User: The target is a DUF7674 family protein from Actinoplanes: MSDYVPSPVAVAAMRRLVASVAGTGPILEEHVNDNDEVLPHLLIADLRRWFVDAVVAGNARGVTDFLAAIEVLYASEDPDTRNVMEVSFMEDLLALPDANEQAAIEVLQLRAGPRTREGLIATYTYLHPPGDEARPAS

The starting minibinder is: MSRKLKKFVKYFEEMFPHDLRSLEEFKSKEELREHVKLFFKAPEIQELARKRGAELSEEEIEEIVEELVERLEARLERRRRRRQ

Advisor: The structures and binding effects discussed here are inferred by computation, not observed.

User: Is E14D an upgrade over the starting design?

Advisor: Yes, it is a predicted upgrade, and it becomes the baseline. In the binder's first helix, both E14 and D14 hydrogen-bond to target Y4 and the backbone of target H41 and L42. The shorter aspartate adds a backbone hydrogen bond with Y4, perhaps by drawing the helix closer. The binder also shifts: its L20 meets target V87, and its E24 and R75 hydrogen-bond to target Y126 and S88, respectively, though some packing elsewhere is lost.

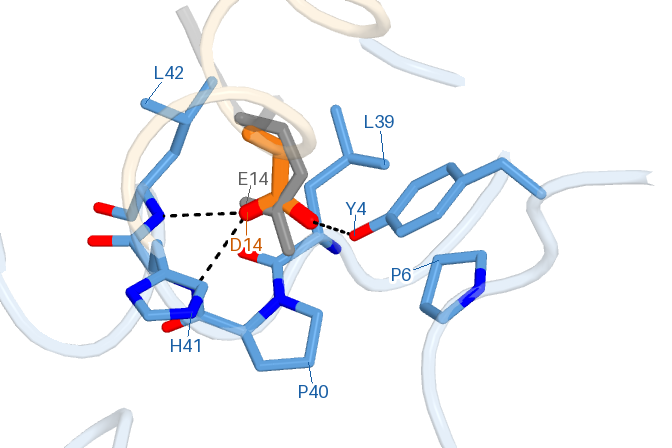
E14D near target Y4, H41 and L42, with the old side chain gray, the new one orange and target residues blue. Dashes in these pictures mark polar contacts in a single prediction; only those that persist from model to model count as bonds in the text.

User: Is E44L with R79L an improvement or a regression?

Advisor: A large predicted regression. Binder E44, in helix 4, rests against target M1, while R79, in helix 5, forms salt bridges with target E91 and D92 and bonds to the V87 backbone. Leucine cannot make those polar links, but the mutant has no reliable placement, and neither substitution can be blamed alone.

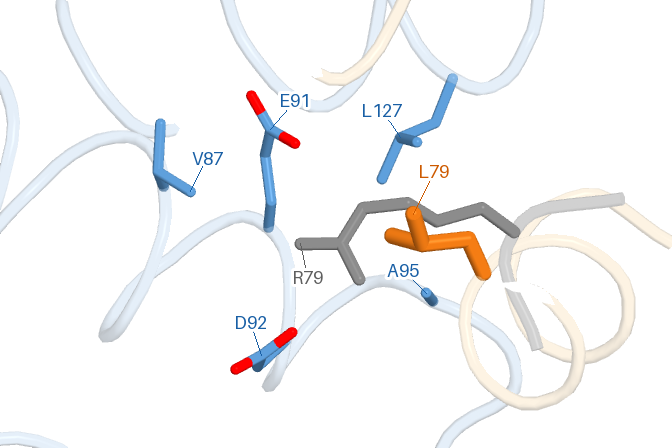
R79L overlaid on the baseline pose, near target V87, E91 and D92.

User: Does R21Y improve on the baseline?

Advisor: No, it is a big step backward in predicted binding. Binder R21, in helix 2, pairs with target E91 and lies against target Y126. Tyrosine lacks the positive charge that probably suits this acidic patch, though where the mutant sits is too uncertain to tell.

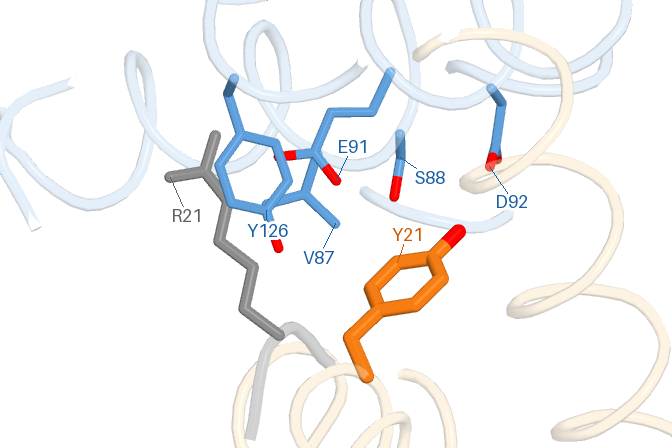
R21Y superimposed on the baseline pose, near target E91 and Y126.

User: Could E44I with R81E boost affinity?

Advisor: No, the pair is expected to reduce it. Binder position 44 moves from target M1 to S2, while position 81, in helix 5, stays against target L96 despite its reversed charge. These contacts do not explain the decline.

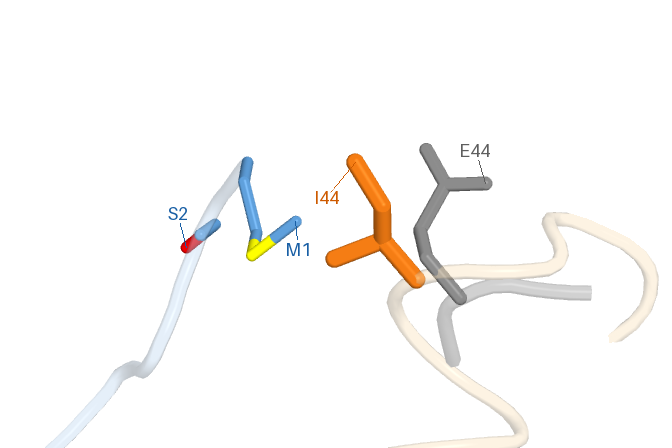
E44I beside target M1 and S2.

User: Would R52D with R79F make a stronger or a weaker candidate?

Advisor: Far weaker, by prediction, with no dependable bound arrangement. In the baseline, binder R52 in helix 4 forms a salt bridge with target E37, as R79 does with target E91 and D92. The mutant removes both positive charges, and its D52 might repel E37, but the effects cannot be separated.

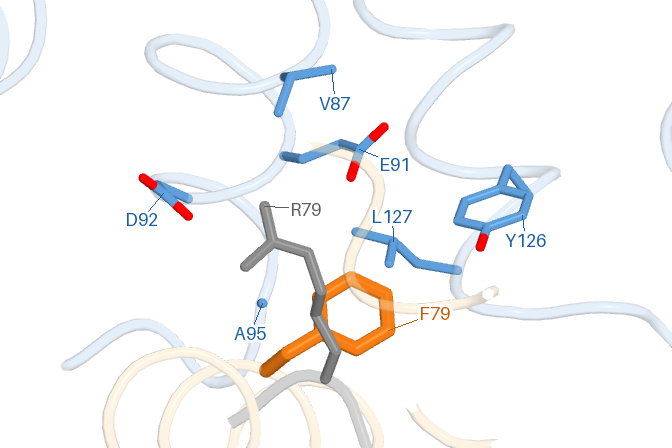
R79F overlaid on the baseline pose, near target E91, D92 and L127.

User: Will P17L let the binder engage the target more strongly?

Advisor: Yes, far more strongly in the model, so L17 joins the baseline. Both residues lie against target H41. Leucine may fit that ring better, or steady the end of helix 1 by restoring the backbone NH that proline lacks. Binder R21 gains a salt bridge with target E86, but other polar links disappear, so contacts alone do not explain so large a gain.

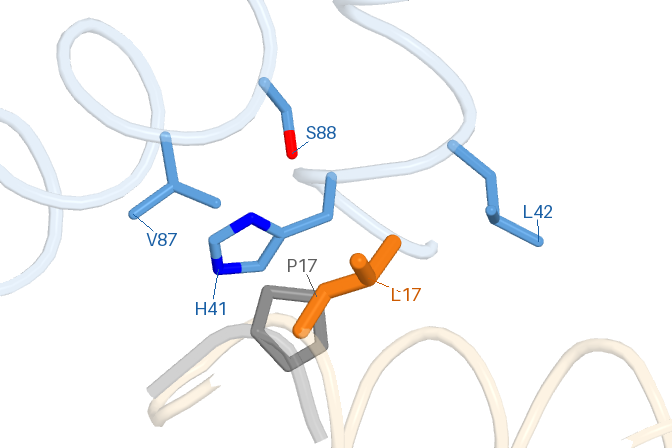
P17L near target H41, L42 and V87.

User: Are K10H, M15Y and H18N together an upgrade?

Advisor: No, they are a predicted sideways move and are not kept. Along binder helix 1, H10 retains lysine's contact with target L42 and adds a hydrogen bond to target N35. Binder Y15 reaches target M1 as well as Y4, and N18 gains hydrogen bonds to target Y4 and H41. Binder D14 loses its bond to the target L42 backbone, possibly offsetting these gains.

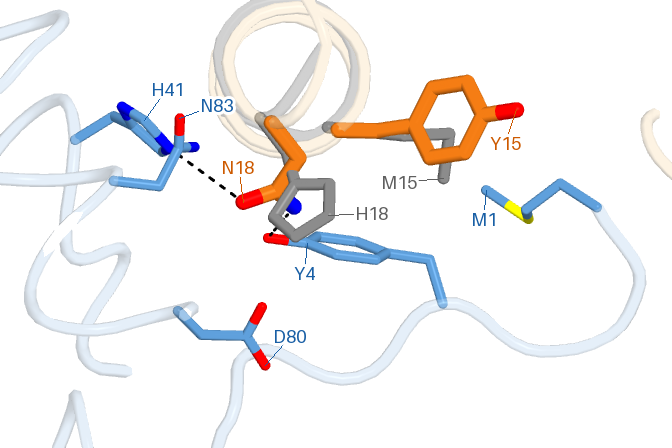
H18N and M15Y near target M1, Y4, H41 and N83.

User: Is R75F an improvement or a regression?

Advisor: Neither; predicted binding is on par, so R75 stays. This helix 5 position trades a salt bridge with target D92 for ring packing against target V87 and D92. Binder R78 takes over the salt bridge while letting go of target A95, which suggests an even exchange.

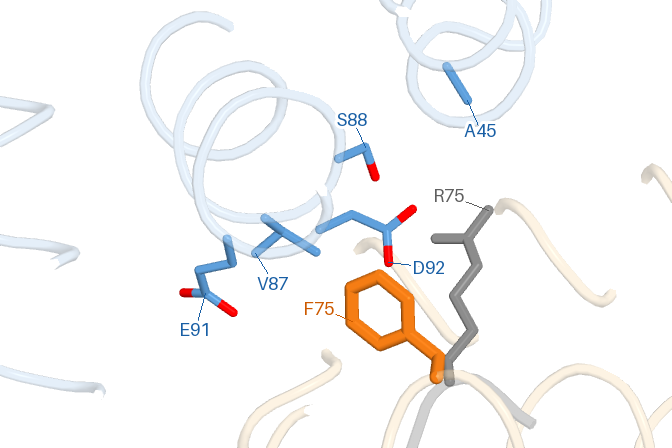
R75F near target V87 and D92.

User: Does combining M15Y, H18N and R75F improve on the baseline?

Advisor: No, it is computed to be on par, and the baseline stands. Binder Y15 lies against target Y4 as methionine does, N18 exchanges Y4 packing for hydrogen bonds to target H41 and N83, and F75 touches target D92 without a salt bridge. The new contacts seem worth about as much as the old.

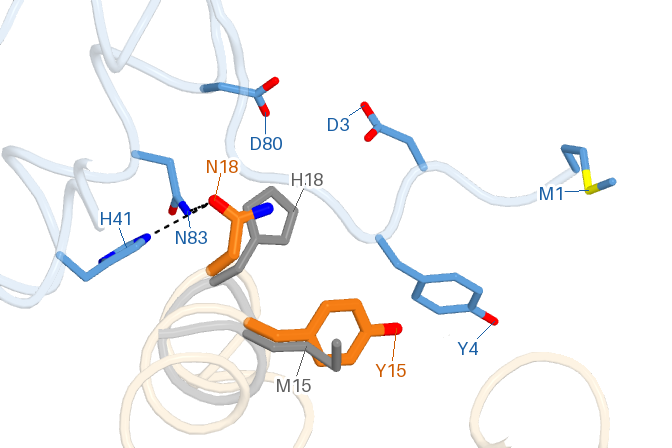
H18N and M15Y among target Y4, H41, D80 and N83.

User: Could M15Y alone boost affinity?

Advisor: No, predicted affinity stays level, so M15 remains. Tyrosine keeps the contact with target Y4, and also touches target M1 and bonds to its backbone. Binder D14 loses its bond to the target L42 backbone, so the larger ring may bring a cost along with its reach.

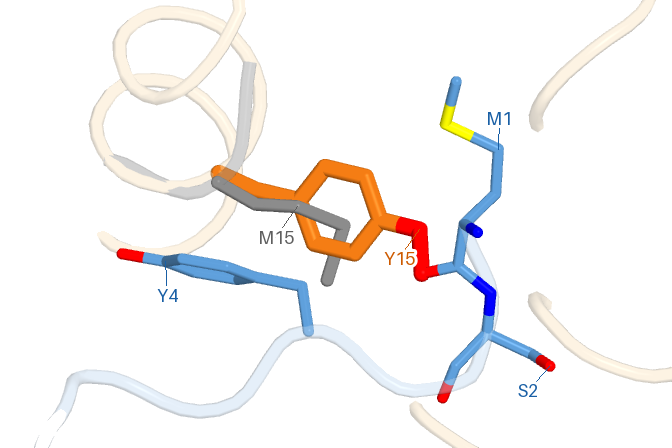
M15Y beside target M1, S2 and Y4.

User: Would L48V make a stronger or a weaker candidate?

Advisor: Neither; it looks equivalent in the model and is set aside. Binder L48, in helix 4, only grazes target S2, and the smaller valine has no consistent partner, so there is probably little to lose.

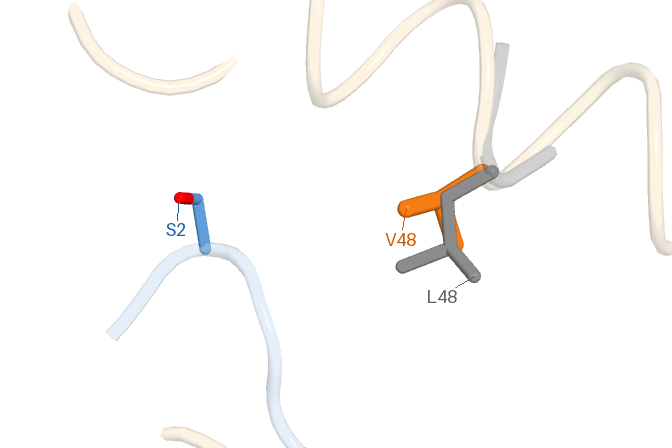
L48V near target S2.

User: Will K10H with R79I let the binder engage more strongly?

Advisor: Yes, more strongly by prediction, and both enter the baseline. Binder H10 again adds a hydrogen bond to target N35. Binder I79 gives up arginine's salt bridges but stays against target E91, while binder H18 gains hydrogen bonds to target H41 and N83. Neither substitution is isolated, so the credit belongs to the pair. Arginine appears dispensable at 79 here; the earlier losses with leucine and phenylalanine may reflect their shapes, their companion substitutions or the older baseline.

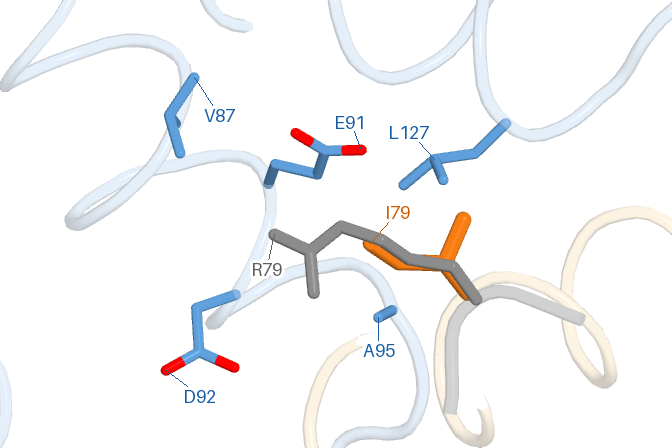
R79I near target V87, E91 and D92.

User: Is H18N alone an upgrade on this baseline?

Advisor: No, it is a sideways move in computed binding, and H18 stays. Asparagine keeps histidine's contact with target Y4, its hydrogen bond to target H41 and its backbone link with target N83, but no longer reaches target D80. A smaller polar residue seems sufficient.

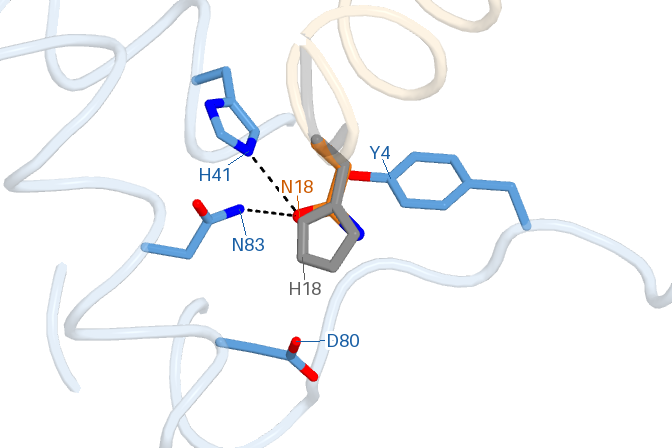
H18N among target Y4, H41, D80 and N83.

User: Is E13Q an improvement or a regression?

Advisor: Neither; it is predicted to perform on par and is not adopted. At this helix 1 position, glutamate and glutamine both rest against target L42, a contact that presumably needs no charge.

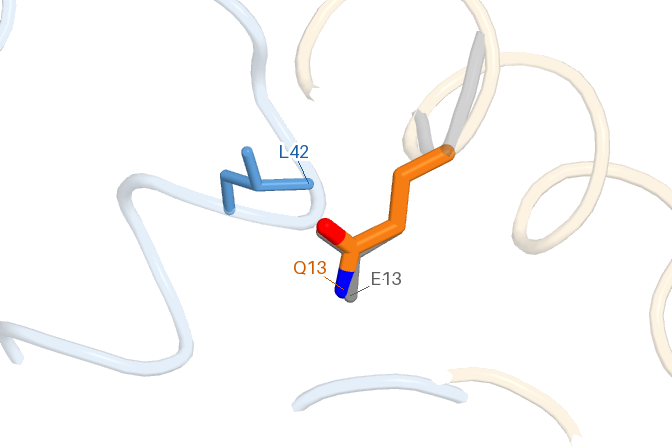
E13Q beside target L42.

User: Do Y11A, R82S and R83N together improve on the baseline?

Advisor: No, predicted binding is on par, and the baseline is unchanged. Binder Y11 packs against target Y4 and bonds to its backbone, whereas alanine hardly reaches it. At the end of helix 5, S82 loses arginine's hydrogen bonds to target A95 and H128, and N83 loses the bond to target Y126. Binder R78 regains a bond to the A95 backbone, but the contacts leave it unclear why so much trimming is tolerated.

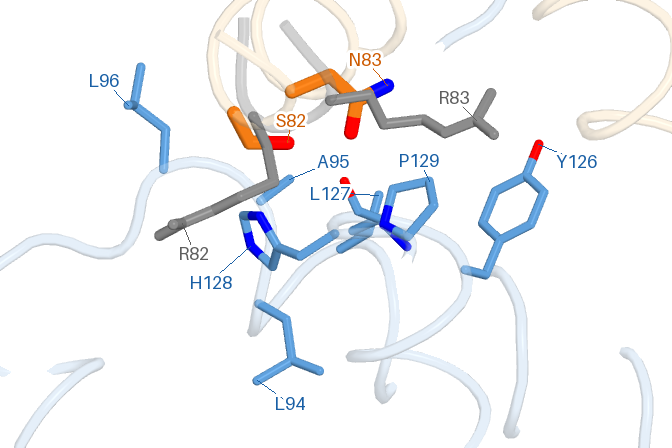
R82S and R83N near target A95, Y126, L127 and H128.

User: Could K7L, L17Q and R21L boost affinity?

Advisor: No, they are expected to reduce it sharply. Binder L7, in helix 1, loses lysine's salt bridge with target D36, and L21 loses arginine's with target E86 and E91. Binder Q17 still meets target H41, but with a more polar side chain, and neighboring H18 loses its bonds to target H41 and D80. Lost charge pairing is a plausible cause, though no single substitution can be blamed.

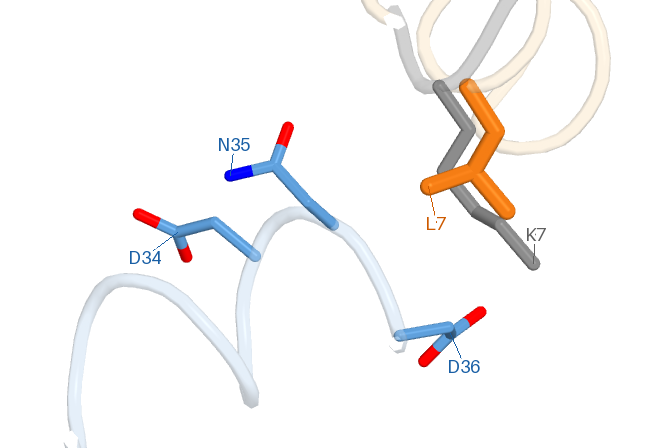
K7L near target D34, N35 and D36.

User: Would E13Q, L48V and R75F together make a stronger or a weaker candidate?

Advisor: Stronger, the prediction suggests, and all three are kept. Binder Q13 stays against target L42, V48 just brushes target D3, and F75 replaces arginine's polar links with packing across target V87, E91 and D92. Binder K51 gains a salt bridge with target D3. Each substitution is neutral alone, so small effects may add up, or the ring may fit better now that I79 is its neighbor.

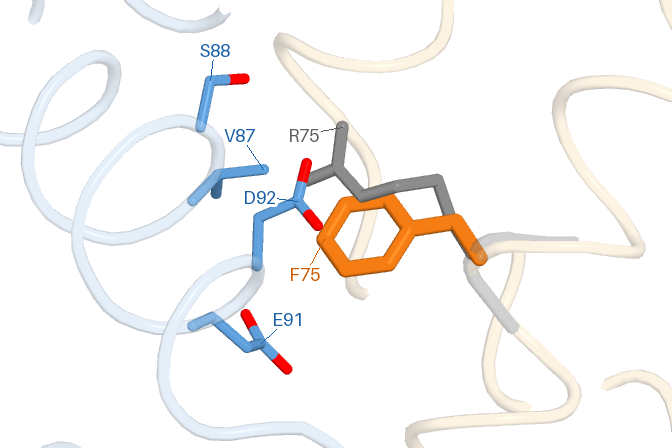
R75F among target V87, S88, E91 and D92.

User: Which design is best overall?

Advisor: This last mutant, carrying K10H, E13Q, E14D, P17L, L48V, R75F and R79I. It is predicted to bind far better than the start, and its interface is modelled with confidence. Its sequence is: MSRKLKKFVHYFQDMFLHDLRSLEEFKSKEELREHVKLFFKAPEIQEVARKRGAELSEEEIEEIVEELVERLEAFLERIRRRRQ

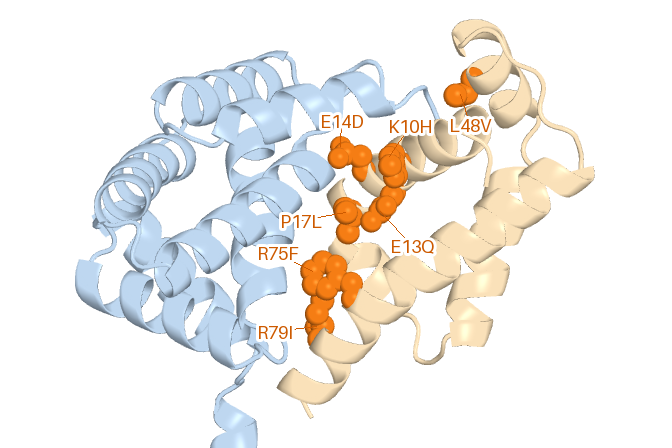
The final complex, with the target pale blue, the binder pale orange and side chains that differ from the start as orange spheres.

User: What does this target want from a binder?

Advisor: The predictions favor a first helix set against target Y4, H41 and L42. The clearest gains come from a short acidic residue at binder 14, bonding to the target backbone, and leucine in place of proline at 17. Nearby, binder 18 accepts histidine or asparagine as a hydrogen-bonding partner, and H10 reaches target N35. On helix 5, the predictions favor hydrophobic F75 and I79 over the target's V87, E91 and D92 patch, although their gains appear only in combinations.

They also favor keeping binder R21, since both mutants that replace it fare far worse, even though in the final model it only rests against target Y126. Binder K7 and R52 pair with target D36 and E37 and seem best left positive. That evidence comes from combined substitutions, as does the case against a hydrophobic residue at binder 44 or an acidic one at 81. Binder positions 11, 13, 15, 48, 82 and 83 tolerate the changes tried, and extra contacts alone do not ensure better predicted binding.